Shaping a nanobody against the RNA polymerase subunit Rpo6

The surface this binder covers is mostly loops, together with parts of helices and a little strand, and it mixes glutamates and basic residues with nonpolar side chains. It belongs to DNA-directed RNA polymerase subunit Rpo6 from Nitrososphaerota. All structures and outcomes here are model predictions, not experimental results.

Target sequence: MEKEKKDLPSTEYKGLTRYEKARIIGGRALQLSLGAFPLVETRPGDTVIDIAKREFEAGVLPVIIRRKRPDGSYVDIPLQELLEKQTA

Starting nanobody: QVQLVESGGGLVQPGRSLRLSCAASGYTISSSTMAWYRQAPGKQRELVASIRRRGSTYYADSVKGRFTISRDNGKNTVYLQMNSLKPEDTAVYYCNVPVGGYWGQGTQVTVSS

This is the structural model for those sequences.
Amino acid sequence: MEKEKKDLPSTEYKGLTRYEKARIIGGRALQLSLGAFPLVETRPGDTVIDIAKREFEAGVLPVIIRRKRPDGSYVDIPLQELLEKQTA
Amino acid sequence: QVQLVESGGGLVQPGRSLRLSCAASGYTISSSTMAWYRQAPGKQRELVASIRRRGSTYYADSVKGRFTISRDNGKNTVYLQMNSLKPEDTAVYYCNVPVGGYWGQGTQVTVSS
Repeated sequence: MEKEKKDLPSTEYKGLTRYEKARIIGGRALQLSLGAFPLVETRPGDTVIDIAKREFEAGVLPVIIRRKRPDGSYVDIPLQELLEKQTA
Repeated sequence: QVQLVESGGGLVQPGRSLRLSCAASGYTISSSTMAWYRQAPGKQRELVASIRRRGSTYYADSVKGRFTISRDNGKNTVYLQMNSLKPEDTAVYYCNVPVGGYWGQGTQVTVSS
């Protein structure tokens, strides 16, 4: 259950789901495996998954999340607006 | 129309400090992640630091412990405090909003003895 006042049923206001997170990291790791340049400093022994996770944690991925509204239309939400639905 | 204007760069000796500023207009910096990148001649642009919407920070290993990202929402400005500067920190530093791909023109930092 989200703590924010936007606890409405619209998916465009929910925080990032675990499914969405996995898809973002996996998709980015694929891009990296195909030669995309890392957005973060790499470390010895990094896999593409390690790099993608670090990019995600840094909040620098320029990803748009598409969510379907109840009326069948779509909303595009920048990843940054869905990150960090947590308390300290 | 979003504008990001970096300032505070310069020529300094190793071991010294600089504070970079990034003044934003047309964009509210508290709504998203803000990032600093740098690019040395002949190298790829690399992430230096980021600060997420709720204040969590990330730092590249090469700067961790020496650099601090912060922001002042009242001034709509992001800062990079750079302490204990080394020659390898020489680069153009860019302010960035990852969402939407907004970039400043950059400010030069040169660390040379």

Residues are numbered sequentially along each chain, not by an antibody scheme. Each round makes substitutions in the reference, the best design so far, and is compared with it.

Q: The binder's R52, in CDR2, hydrogen-bonds to the backbone of target E57 and packs against L83 and E84. Is R52->L predicted to bind less or more tightly than the starting design?

A: Much more tightly, by prediction, and it becomes the reference. Leucine gives up the hydrogen bond but adds target G59 to its packing, while binder R54 gains a backbone hydrogen bond to target E84. A compact nonpolar side chain probably suits the space between G59 and L83.

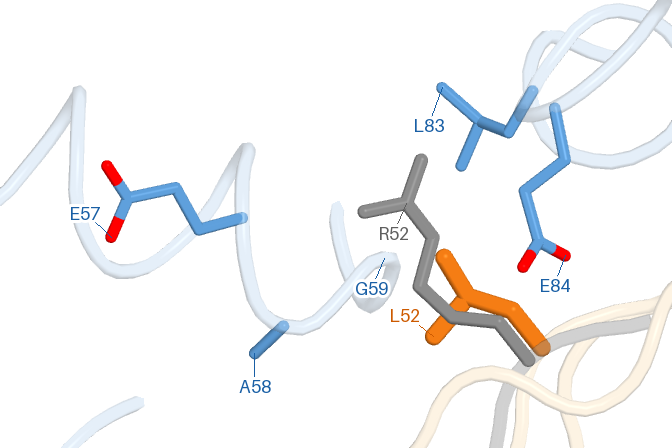
R52->L near target E57, G59, L83 and E84, with the old side chain gray, the new one orange and target residues blue. In every panel, a dashed line is a polar contact in that particular model; the text counts only contacts that most of the models share.

Q: In CDR1, binder S31 only grazes target E81. Does S31->R increase predicted binding, decrease it or leave it unchanged?

A: It is essentially unchanged, so the reference stays. Arginine forms a salt bridge with E81, but an ion pair at the rim may barely repay the cost of displacing water.

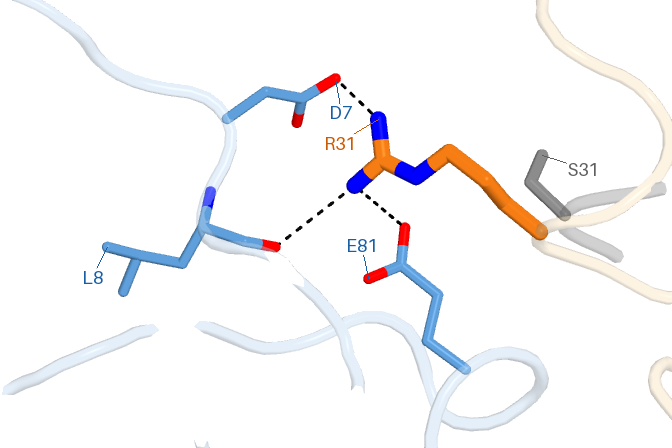
S31->R with target D7, L8 and E81.

Q: Binder L52 rests against target G59, L83 and E84. Is the nanobody expected to bind better with L52->K?

A: No, the prediction is worse. Lysine recovers the hydrogen bond to the target's E57 backbone but stops packing on E84. Like the original arginine, it brings a charge to a spot that seems to prefer a hydrocarbon.

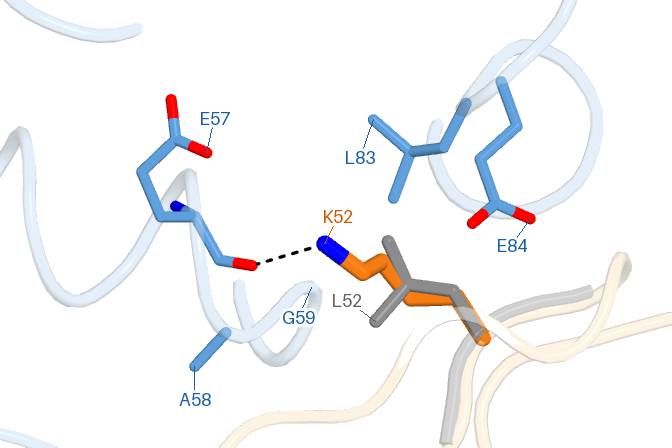
L52->K with target E57, G59, L83 and E84.

Q: Binder S56, in CDR2, hydrogen-bonds with target E84, partly through backbone. Is predicted binding preserved with S56->Y?

A: No, it falls sharply. Tyrosine finds no lasting contact, and binder L52 and R54 lose interactions with E84 too. The rigid ring may unsettle the loop's hold on that glutamate.

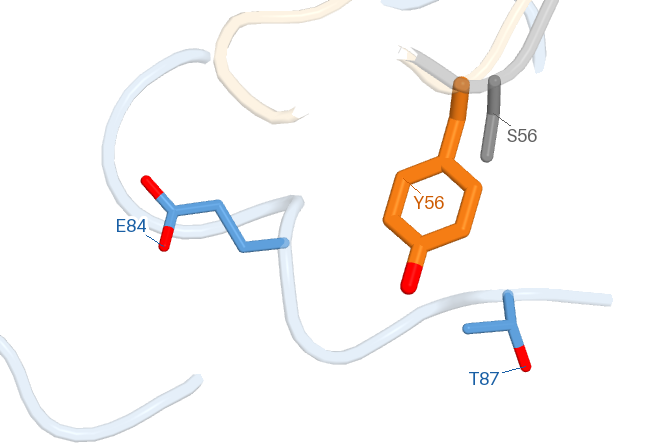
S56->Y with target E84 and T87.

Q: Next to L52 and its contacts with target G59, L83 and E84, binder R53 touches target E81 and E84 and lies near the like-charged K85. Is L52->F + R53->Y modelled as binding less or more tightly?

A: Far less tightly, and the model cannot place the binder with confidence. Adjacent aromatic rings may crowd the loop, but neither substitution can be blamed individually.

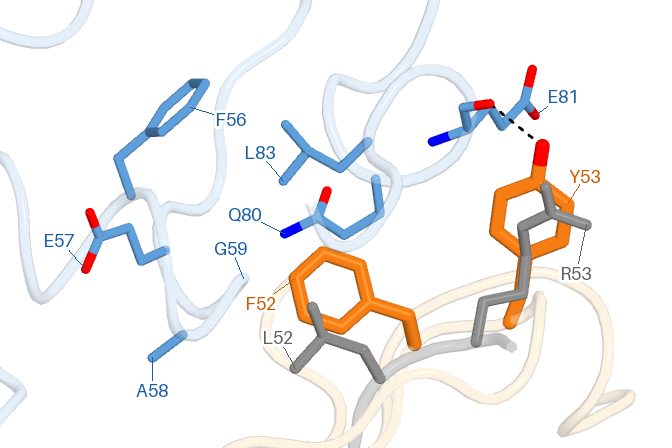
L52->F + R53->Y with target E57, G59, Q80, E81 and L83.

Q: Binder Y58, in CDR2, lies against R54 and A58 of a target helix. Does Y58->E raise, lower or leave unchanged the predicted binding?

A: It lowers it greatly, and no reliable pose emerges. Glutamate could in principle pair with target R54, but it removes the ring's broad packing face and puts negative charge near target E57, both plausible costs.

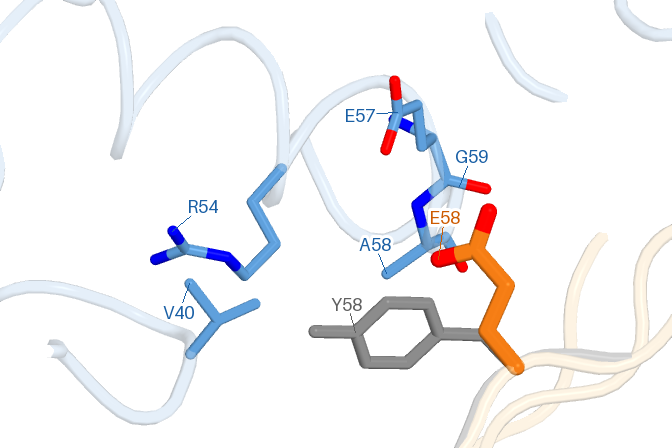
Y58->E laid onto the reference pose, with target R54, E57 and A58.

Q: In CDR3, binder P98 packs against target V60. Does P98->F give better computed binding?

A: No, it comes out worse. Phenylalanine keeps V60 and also reaches target Q80, so the contacts alone do not explain the loss. The ring may be an awkward shape for this space.

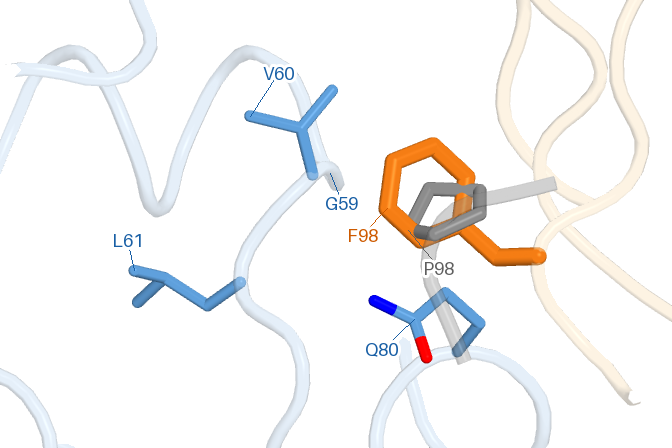
P98->F with target V60, L61 and Q80.

Q: With S56->R, replacing the binder serine that hydrogen-bonds to target E84, is predicted binding preserved?

A: Yes, essentially, and the reference is kept. Arginine retains the backbone hydrogen bond to E84, packs against it, and reaches target E57 with a salt bridge and a hydrogen bond to its backbone. These gains may simply offset the lost serine hydroxyl.

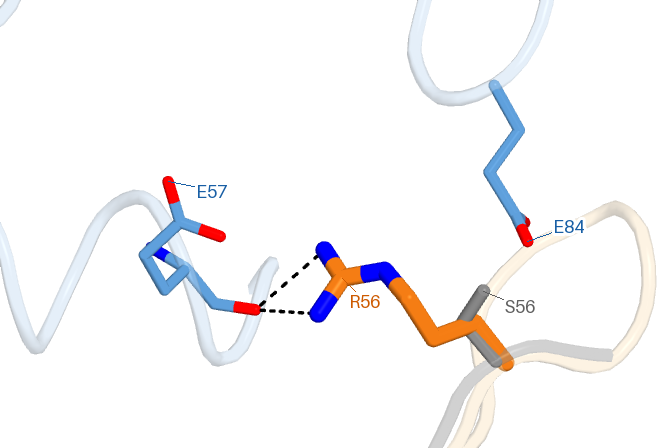
S56->R with target E57 and E84.

Q: L52->E replaces the binder leucine lying on target G59, L83 and E84. Should we expect weaker or stronger binding?

A: Much weaker is the prediction, with no dependable pose. A carboxylate here would sit against nonpolar L83 and between target E57 and E84, probably paying for both burial and repulsion.

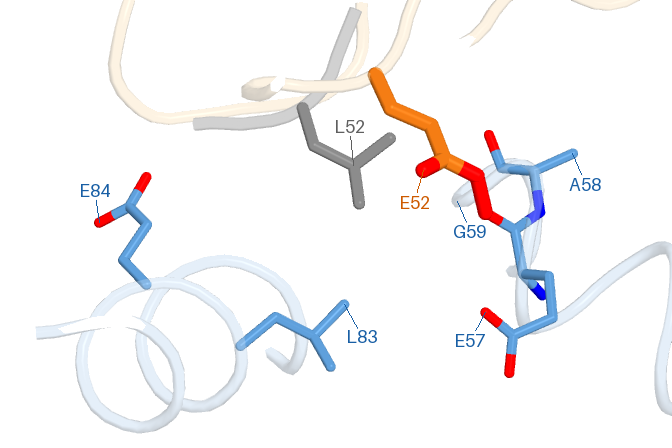
L52->E with target E57, L83 and E84.

Q: Binder R53 contacts target E81 and E84 close to K85, and binder S56 bonds to E84. Is predicted binding increased, decreased or unchanged by R53->I + S56->R?

A: Increased, and both substitutions enter the reference. I53 packs on target Q80 and E81, keeps the backbone hydrogen bond to E84 and removes a positive charge near K85, while R56 again pairs with E57. Binder G55 and Y37 gain hydrogen bonds to target E84 and L39, though a few contacts elsewhere lapse. Since S56->R alone was neutral, the gain probably comes from isoleucine, either by itself or in concert with the arginine.

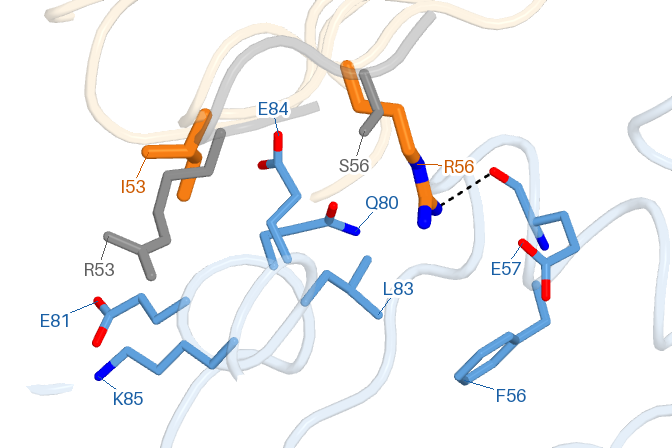
R53->I + S56->R with target E57, Q80, E81, E84 and K85.

Q: In CDR2, binder S50 hydrogen-bonds to the backbone of target A58, and binder Y58 packs on target R54 and A58. Is binding predicted to improve with S50->G + Y58->L?

A: No, it is far worse, and the binder's placement becomes uncertain. Losing the hydroxyl and the ring together likely loosens the hold on the target helix, though their shares cannot be separated.

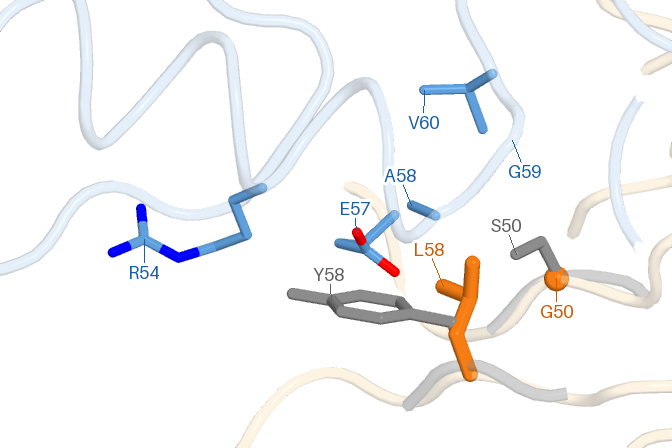
S50->G + Y58->L laid onto the reference pose, with target R54, E57 and A58.

Q: Binder S32, in CDR1, just brushes target Q80. Does the S32->R variant retain its predicted binding?

A: No, it is reduced. Arginine packs on target E81 and forms a salt bridge with it, but neighbouring binder T33 loses its hydrogen bond to the target's G59 backbone. That may be a poor exchange.

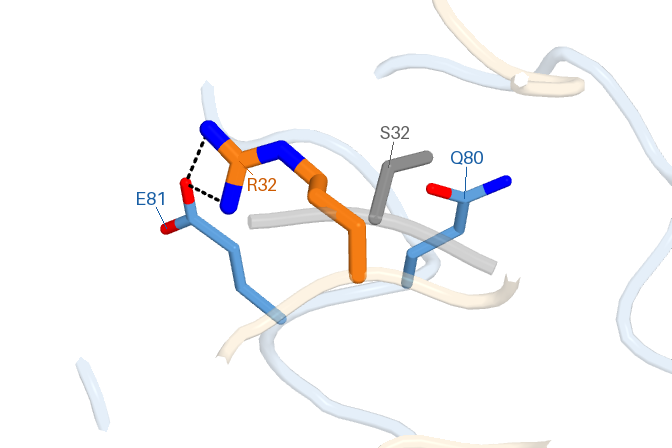
S32->R with target Q80 and E81.

Q: Binder I53 packs on target Q80 and E81, while binder R54 hydrogen-bonds with L83 and E84 and lies against E84 and K85. Is I53->R + R54->Y expected to bind less or more tightly?

A: Less tightly, in the model. R53 bonds to the target's E81 backbone and Y54 still packs on E84 and K85, but binder positions 53, 54 and 55 all lose their backbone hydrogen bonds to E84. That loosened network is a likely cause, and either substitution could be responsible.

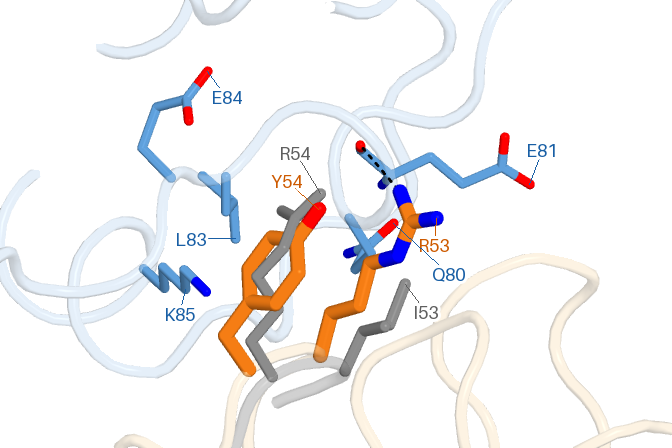
I53->R + R54->Y with target Q80, E81, L83, E84 and K85.

Q: S50->W replaces the binder serine bonded to the backbone of target A58. Does computed binding go up, go down or stay level?

A: It goes down steeply, leaving no trustworthy pose. Serine sits close against the target's main chain, where there is probably no room for an indole.

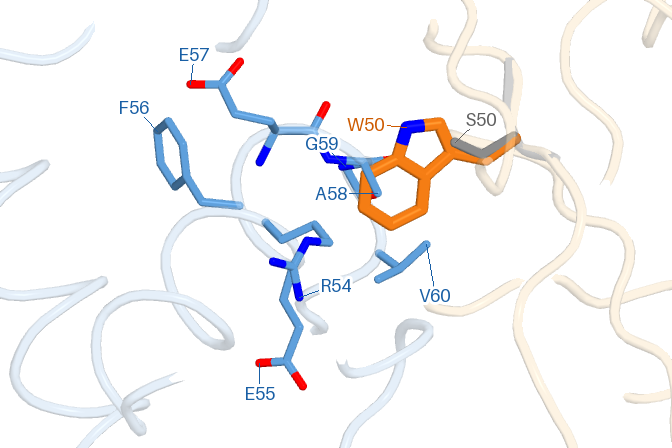
S50->W laid onto the reference pose, with target E57, A58, G59 and V60.

Q: Back in CDR3, where binder P98 touches target V60, does P98->I make for better predicted binding?

A: Yes, better, and this variant is now the reference. Isoleucine packs on target V60, P62 and Q80. Phenylalanine also reached Q80 but missed P62, which suggests that a branched aliphatic shape matters more than sheer bulk.

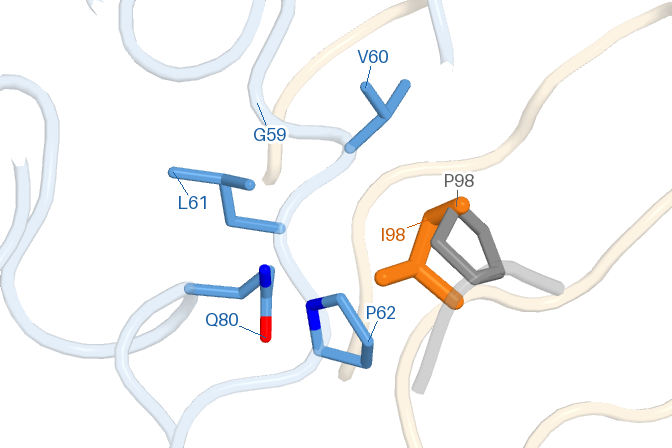
P98->I with target V60, P62 and Q80.

Q: Binder Y58 still covers target R54 and A58. Is modelled binding preserved with Y58->W?

A: No, it is reduced. Tryptophan keeps those contacts and adds target V40, while binder V99 loses touch with target Q80. The larger ring may nudge the binder out of place, although the contacts leave the cause unclear.

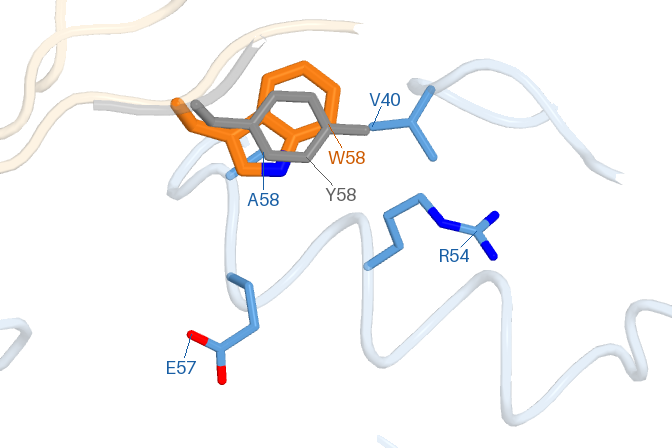
Y58->W with target V40, R54 and A58.

Q: Binder R56 links target E57 and E84, and binder Y58 rests on target R54 and A58. Is R56->S + Y58->L predicted to bind less or more tightly?

A: Far less tightly, the model says. Serine holds E84 but gives up E57, leucine touches target E57 and A58 but not R54, and binder I53 loses its backbone hydrogen bond to E84. Serine and arginine performed alike at 56 in an earlier design, so suspicion falls on the missing ring, though Y58->L is not tested alone.

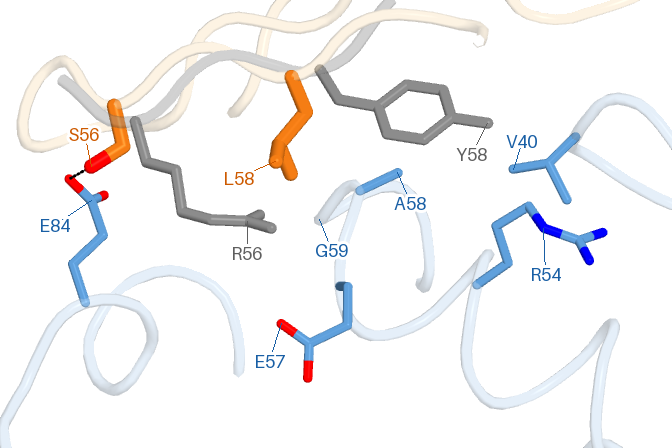
R56->S + Y58->L with target R54, E57, A58 and E84.

Q: Binder L52 packs on target G59, L83 and E84, and binder R56 engages E57 and E84. Does L52->N + R56->Y increase predicted binding, decrease it or leave it alone?

A: It decreases it greatly, and the model settles on no convincing pose. Tyrosine at 56 has already fared badly by itself, and asparagine makes position 52 polar, so either or both may contribute.

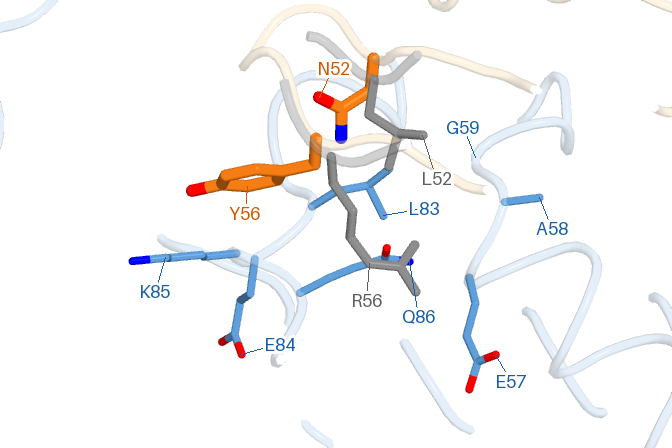
L52->N + R56->Y with target E57, G59, L83 and E84.

The best design overall carries R52->L + R53->I + S56->R + P98->I. It is predicted to bind far better than the start, with a confidently modelled interface.

Final nanobody: QVQLVESGGGLVQPGRSLRLSCAASGYTISSSTMAWYRQAPGKQRELVASILIRGRTYYADSVKGRFTISRDNGKNTVYLQMNSLKPEDTAVYYCNVIVGGYWGQGTQVTVSS

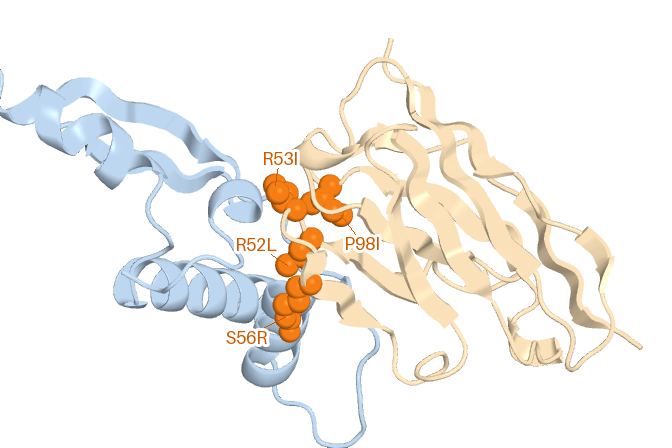
The whole final complex, with the target pale blue, the binder pale orange and side chains that differ from the start as orange spheres.

The predictions favor a binder whose CDR2 holds the target around E57 to G59 and Q80 to K85, with backbone hydrogen bonds linking binder positions 53 to 56 to target E84. They favor medium-sized aliphatic side chains: leucine at binder 52 against target G59 and L83, isoleucine at 98 against V60 and P62, and probably isoleucine at 53 against Q80 and E81. Binder 50 does best as a small serine bonded to the target's A58 backbone, and binder 58 as tyrosine over the target helix. Binder 56 accepts serine or arginine. Binder Q44, L47 and D61 add framework contacts with target F37, V40 and R43, but their importance is untested.

The predictions argue against charge at binder 52, glutamate at 58, and oversized or rigid rings, namely tryptophan at 50 or 58, tyrosine at 56 and phenylalanine at 98. Salt bridges from CDR1 to target E81 bring no predicted gain. Despite its many glutamates, this surface seems to reward well-fitted nonpolar packing and intact backbone hydrogen bonds more than added positive charge.